User: The target is bacterial thioredoxin: MASAKEISDNEFNDEVLNSDKVVLVDFWAPWCGPCQAMGSILDKVAEYLKEIKFVKVNVDENPEASNTFGVMSIPTLLIFKEGKVADQMIGLQSEDALKKKLSQIK

The starting design is a 94-residue minibinder: NEDKEKLIKLLKEIEKLIDEIVEKFDKEKLKEMLEKLEEAKKVYIKIFGPDAFYPALEYFKQVLDLNEEEAEPYRQDFKNFKKEKIKKIIKKLQ

Predicted structure:
Amino acid sequence: MASAKEISDNEFNDEVLNSDKVVLVDFWAPWCGPCQAMGSILDKVAEYLKEIKFVKVNVDENPEASNTFGVMSIPTLLIFKEGKVADQMIGLQSEDALKKKLSQIK
Amino acid sequence: NEDKEKLIKLLKEIEKLIDEIVEKFDKEKLKEMLEKLEEAKKVYIKIFGPDAFYPALEYFKQVLDLNEEEAEPYRQDFKNFKKEKIKKIIKKLQ
């Protein structure tokens, strides 16, 4: 379970909004170099923070969630708690910054 | 149908501009590409509804402020954008 699960717009409600866990959503695209780096960092963090659900949404193929939640740039991380946006991080984040932010949500 | 033909034409023009930018970074060609991408976004929304271009527009707009050395890391991103987004939409439209 080391890597974020790729989800579609059709899965977003069940996988994110209806989840019992805090969910971190990585909005990314294959052409975005910093998005690839962010994904690698998230894979590392996911190994340590098993209580958080990590998913990713390819905005090129699944634009509805990014439109709905006002994601205007990538990479962007949205953190959902109890079906609502609890926080966001815009742009490439260091592993330490990510761990600190997520510890504050729990 | 007329909107689909217009979108295909815009995307092919964007492909050519990307090829030129990748060959030799040129801010005027980048500006032209972004203008055509704005047009393509509008046509895409008319056909499909959701905005699928806004993140790419914002991402590549930042390159306008860069010199050639600073823009070099984005060369691969332009190549990937053509391959992973532009060509895929053209195929979808036939």

Where does it sit?

Expert: It covers target residues Pro30 to Pro34, with binder helices 3 and 4 gathered around target Trp31. The site extends to the target's Val59, Asp60, Pro63, Asn67, Met72 and Ile74. All structures and outcomes here are computed, with nothing measured.

User: With that design as the baseline, what happens on changing binder Phe60 to Ile and Phe81 to Val?

Expert: Both rings, from helices 3 and 4 respectively, rest against target Trp31. The variant scores far below the baseline. It has no reliable placement, perhaps because smaller, branched side chains cannot enclose the tryptophan, though neither substitution is tested alone.

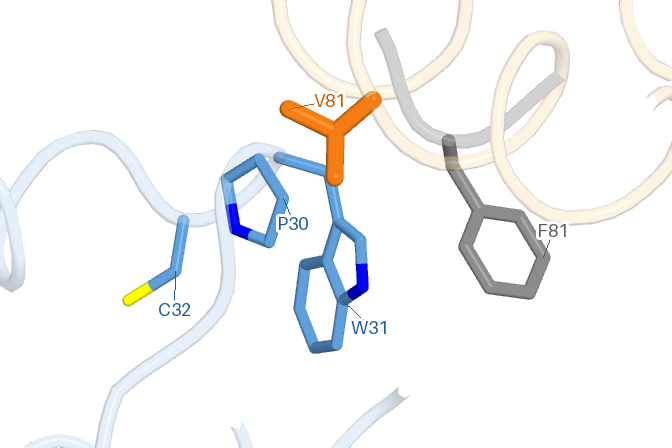
Phe81 to Val is overlaid on the baseline pose near target Pro30, Trp31 and Cys32, with the old side chain gray, the new one orange and target residues blue. The close-ups each come from a single predicted structure, whose polar contacts are dashed; some don't hold up in repeat predictions, and the text doesn't count them.

User: What about Tyr59 to Met?

Expert: Tyr59, on helix 3, lies against target Trp31 and Pro34. This substitution alone brings a large predicted loss, and the binding position becomes uncertain. A flexible methionine probably cannot replace the broad, flat face that tyrosine offers those two rings.

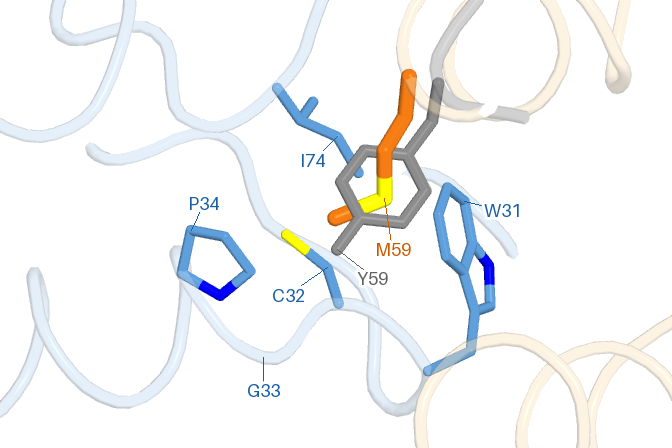
Tyr59 to Met is shown with target Trp31, Pro34 and Ile74.

User: And Pro50 to Gly with Phe60 to Trp?

Expert: Pro50, in a binder loop, touches target Pro63, while Phe60 meets target Trp31. The calculation disfavors the pair. Neither new residue keeps a consistent contact, although binder Tyr59 gains one with target Cys32. Glycine may loosen the loop, and tryptophan may be too bulky for its slot.

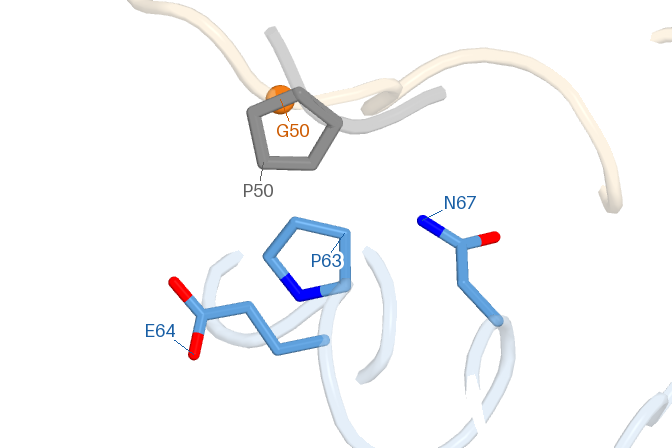
Pro50 to Gly appears beside target Pro63, Glu64 and Asn67.

User: How does Pro50 to Leu fare with Glu84 to Lys?

Expert: Pro50 meets target Pro63, and Glu84, on helix 4, meets target Pro30. This variant is predicted to bind worse. Lys84 still reaches target Pro30, but Leu50 has no stable partner. Both replacements of Pro50 lose its contact, suggesting that the rigid ring suits this loop, though the charge reversal could also matter.

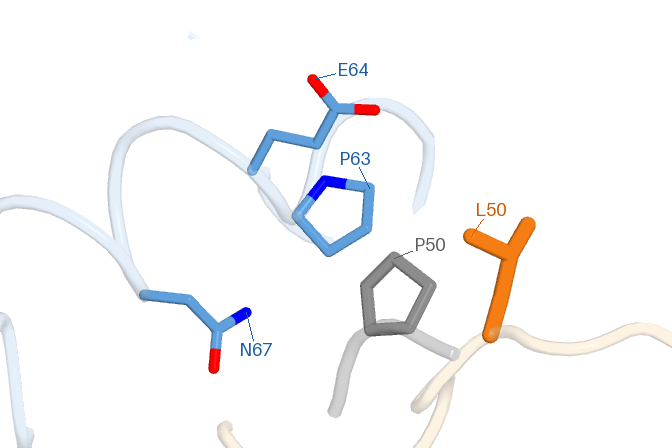
Pro50 to Leu is drawn with target Pro63, Glu64 and Asn67.

User: What do Glu58 to Arg and Lys85 to Phe do?

Expert: Glu58, on helix 3, only grazes target Met72. Lys85, on helix 4, lies against target Asp60 and forms a salt bridge with it. The pair is predicted to be helpful and becomes the baseline. Arg58 contacts target Met72 and Ser73 and hydrogen-bonds to the backbone of that methionine. Phe85 stays against target Asp60 without the salt bridge. Arginine's reach or the ring's broad surface could explain the gain.

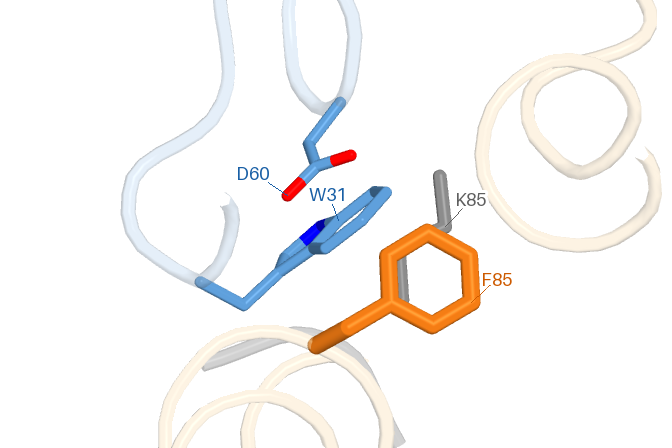
Lys85 to Phe is shown near target Trp31 and Asp60.

User: What about Ala52 to Phe with Ala56 to Met?

Expert: Ala52, in the binder loop, brushes target Asp60 and Pro63; Ala56, on helix 3, sits against target Trp31. The combination is predicted to be very harmful. No dependable pose emerges, plausibly because at least one position lacks room for a large side chain.

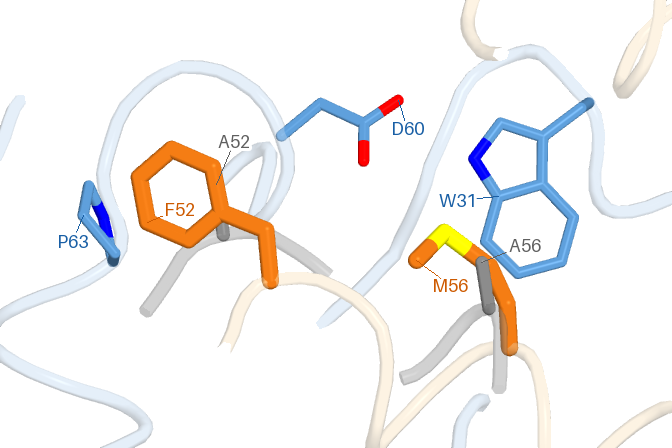
Ala52 to Phe and Ala56 to Met appear with target Trp31, Asp60 and Pro63.

User: And Ala52 to Ser?

Expert: The alanine has just that light contact with target Asp60 and Pro63. Serine scores above the baseline and is carried forward. It touches the same residues as lightly, while binder Asp51 loses its backbone hydrogen bond to target Asn67. The contacts do not explain the gain.

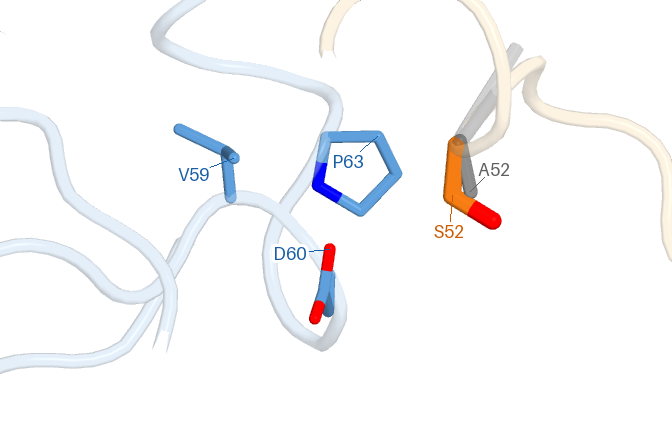
Ala52 to Ser is drawn beside target Val59, Asp60 and Pro63.

User: What follows from Arg58 to Lys and Asp77 to Tyr?

Expert: Arg58 touches target Met72 and Ser73, bonding to the former's backbone. Asp77, on helix 4, hydrogen-bonds to the backbone of target Gly33. The calculation strongly disfavors this variant and cannot place it reliably. A small carboxylate suits a backbone NH, so tyrosine may spoil that fit, although lysine may contribute to the loss.

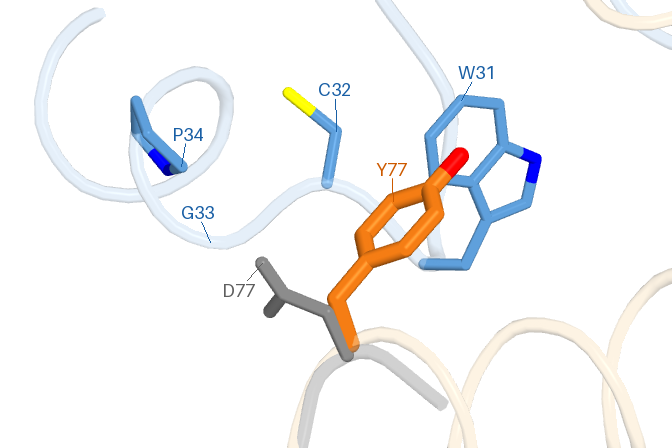
Asp77 to Tyr is overlaid on the baseline pose near target Trp31, Cys32, Gly33 and Pro34.

User: How about Phe81 to Tyr with Glu84 to Asp?

Expert: These helix 4 residues touch target Trp31 and Pro30, respectively. The result is a predicted loss. Both contacts survive, leaving the cause unclear; an added hydroxyl or a shorter acid might fit less comfortably.

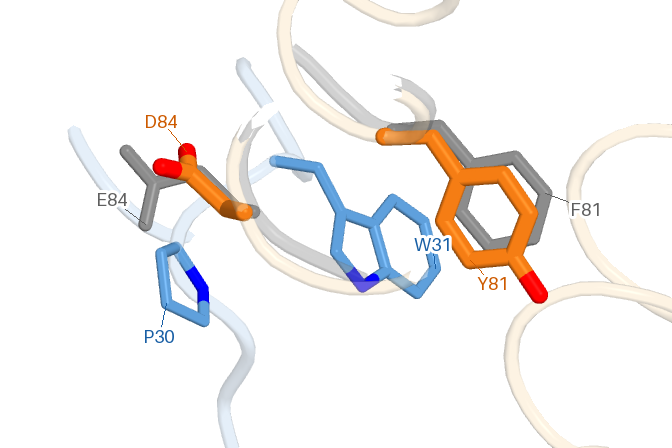
Phe81 to Tyr and Glu84 to Asp are shown with target Pro30 and Trp31.

User: What does Asn80 to Ser do?

Expert: Asn80, on helix 4, also borders target Trp31. The substitution is predicted to be harmless but offers no advantage, so the baseline keeps asparagine. Serine maintains the contact, suggesting that the amide is dispensable.

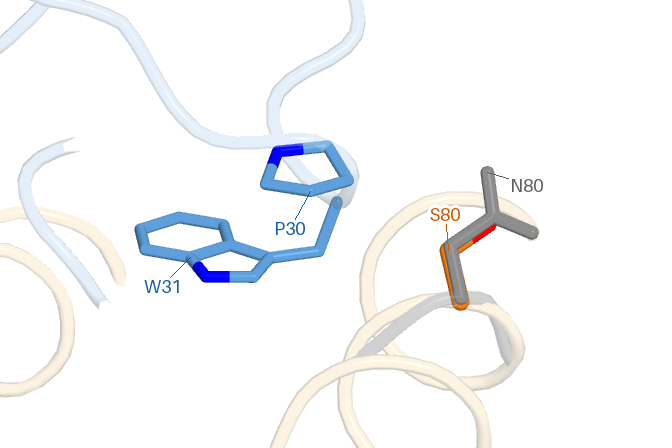
Asn80 to Ser appears beside target Pro30 and Trp31.

User: And Ala56 to Glu with Phe85 to Pro?

Expert: Ala56 adjoins target Trp31, and Phe85 adjoins target Asp60. This variant is predicted to bind far worse, and its pose is unresolved. Glutamate may crowd the tryptophan, as methionine might at the same position, while proline could disrupt helix 4.

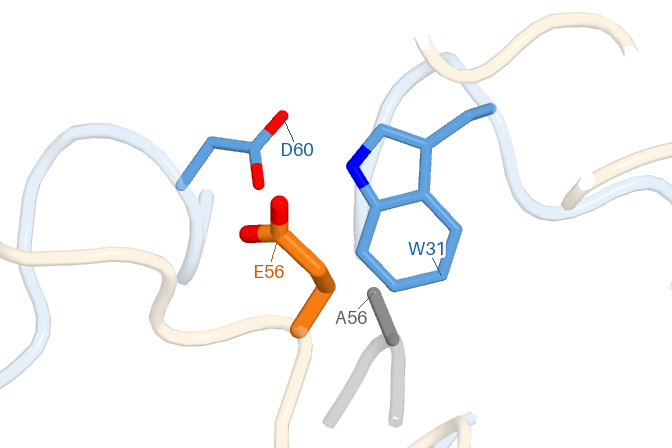
Ala56 to Glu is drawn with target Trp31 and Asp60.

User: What about Glu84 to Phe?

Expert: Glu84 leans on target Pro30. The variant scores about level with the baseline and is not retained. Phe84 keeps that contact, and binder Lys88 gains a salt bridge to target Glu61. The acid seems unnecessary here, and an extra salt bridge need not improve a design.

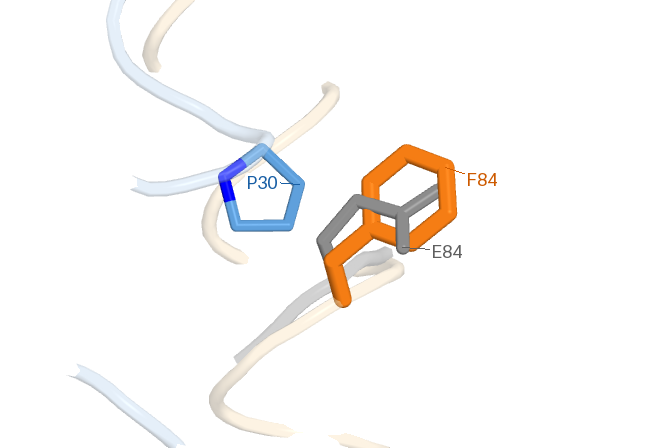
Glu84 to Phe is shown beside target Pro30.

User: How do Ser52 to Asn and Asp77 to Lys fare?

Expert: Ser52 skims target Asp60 and Pro63, while Asp77 bonds to the backbone of target Gly33. The predicted loss is large, with no trustworthy pose. Lysine's side chain cannot accept a hydrogen bond as aspartate's does, and asparagine may be too big for the loop position. Either could be responsible.

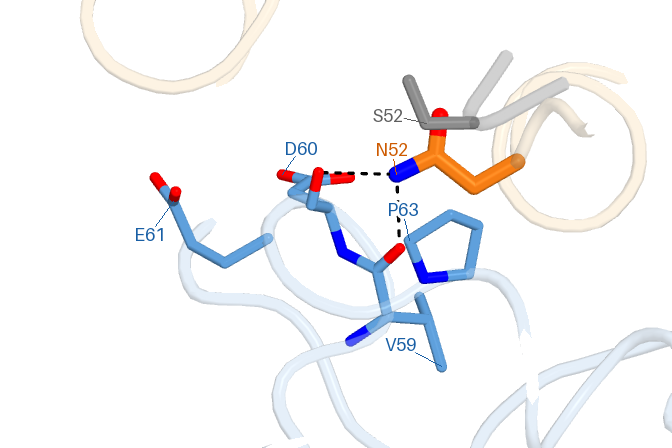
Ser52 to Asn appears with target Val59, Asp60, Glu61 and Pro63.

User: What happens with Lys41 to Arg and Tyr54 to Val?

Expert: Lys41, on helix 2, makes no lasting contact with the target; Tyr54, on helix 3, rests on target Met72. The calculation favors the pair, which joins the baseline. Arg41 remains unengaged, and Val54 keeps the methionine contact. Binder Asp51 regains its backbone bond to target Asn67, while binder Arg58 loses its bond to target Met72 and its contact with target Ser73. The compact valine may let the binder settle differently, but its effect cannot be separated from that of Arg41.

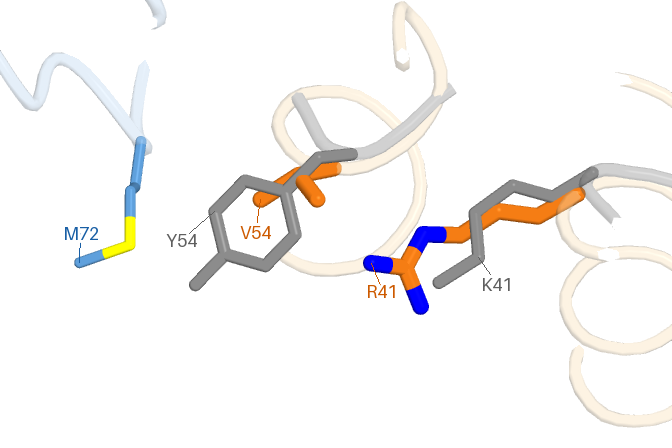
Tyr54 to Val and Lys41 to Arg are drawn with target Met72.

User: And Tyr59 to Ile with Phe60 to Tyr?

Expert: Both original rings contact target Trp31, and Tyr59 also meets target Pro34. The variant scores far below the baseline, with no convincing placement. As with methionine at binder position 59, losing the ring is a plausible cause, though the new hydroxyl at 60 could add to it.

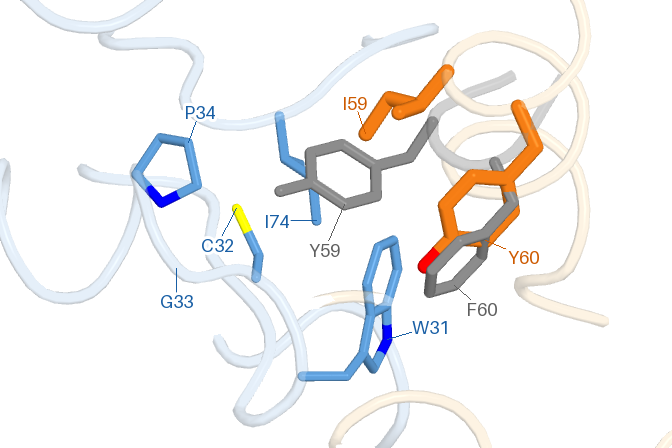
Tyr59 to Ile and Phe60 to Tyr are shown near target Trp31, Pro34 and Ile74.

User: What about Tyr59 to Trp with Phe81 to Ile?

Expert: Tyr59 spans target Trp31 and Pro34, and Phe81 meets the same tryptophan from helix 4. Together the substitutions are predicted to be very harmful, leaving the binding geometry uncertain. The larger ring may not fit, or isoleucine may cover the target's tryptophan poorly, as suspected for valine.

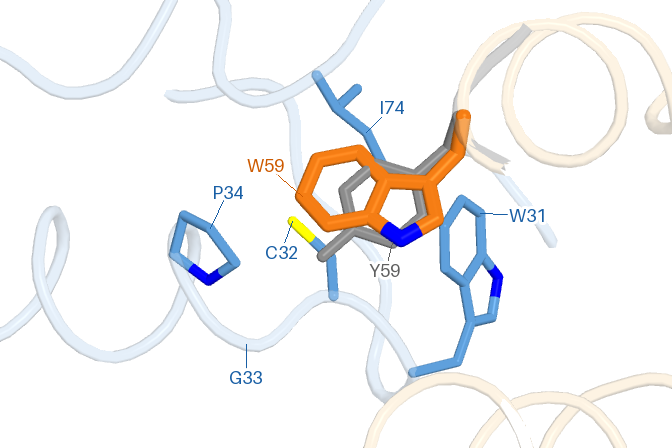
Tyr59 to Trp appears with target Trp31, Pro34 and Ile74.

User: What do Arg58 to Tyr and Phe85 to His do?

Expert: Arg58 now rests on target Met72, and Phe85 on target Asp60. This variant is predicted to bind worse. Both contacts persist, and binder Pro50 and Ser52 settle against target Glu64 and Pro63, respectively. However, binder Asp77 loses its hydrogen bond to target Gly33, which may outweigh those additions.

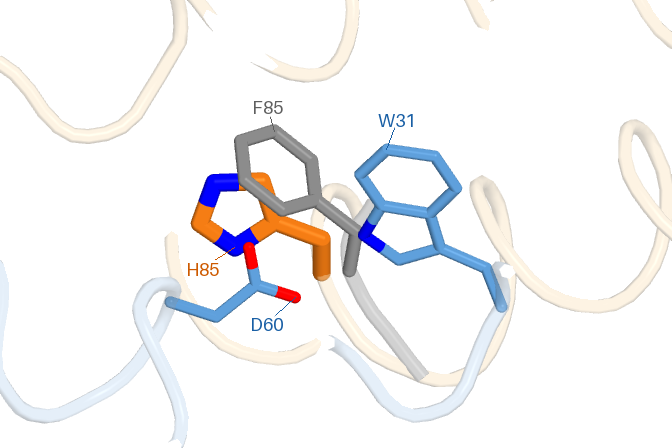
Phe85 to His is drawn beside target Trp31 and Asp60.

User: Which design comes out best overall?

Expert: It carries Lys41 to Arg, Ala52 to Ser, Tyr54 to Val, Glu58 to Arg and Lys85 to Phe. It scores far above the start, with a confidently predicted interface.

Its sequence is: NEDKEKLIKLLKEIEKLIDEIVEKFDKEKLKEMLEKLEEARKVYIKIFGPDSFVPALRYFKQVLDLNEEEAEPYRQDFKNFKKEFIKKIIKKLQ

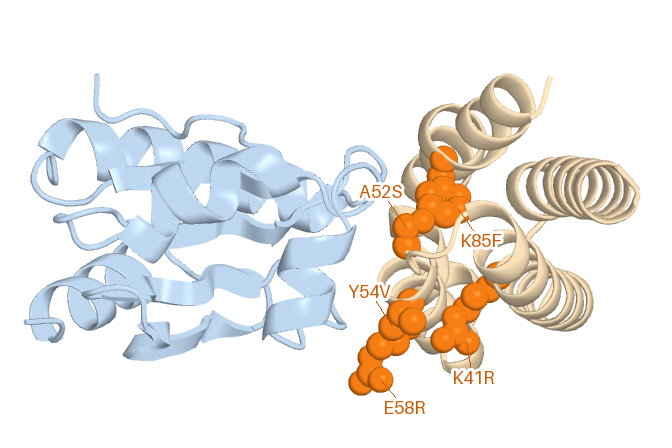
The whole final complex shows the target in pale blue and the binder in pale orange, with side chains that differ from the start as orange spheres.

User: What does this target want from a binder?

Expert: The predictions favor a close, largely aromatic fit around target Trp31, supplied by binder Tyr59, Phe60 and Phe81 alongside a small Ala56. The evidence is clearest for Tyr59, since the others change only in pairs. They also favor keeping binder Asp77 bonded to the backbone of target Gly33, and binder Pro50 against target Pro63. Binder Pro55 contacts target Val59 and Ile74 but is never varied.

Around that core, the preferred binder has a small polar serine at 52, valine at 54 and arginine at 58 against target Met72, and phenylalanine at 85 against target Asp60, though only serine's benefit is isolated. Binder positions 80 and 84 tolerate serine and phenylalanine, respectively. The calculations argue against reshaping the aromatic cluster, and against combinations that put bulk at binder positions 52 or 56, remove the acid at 77 or place proline at 85.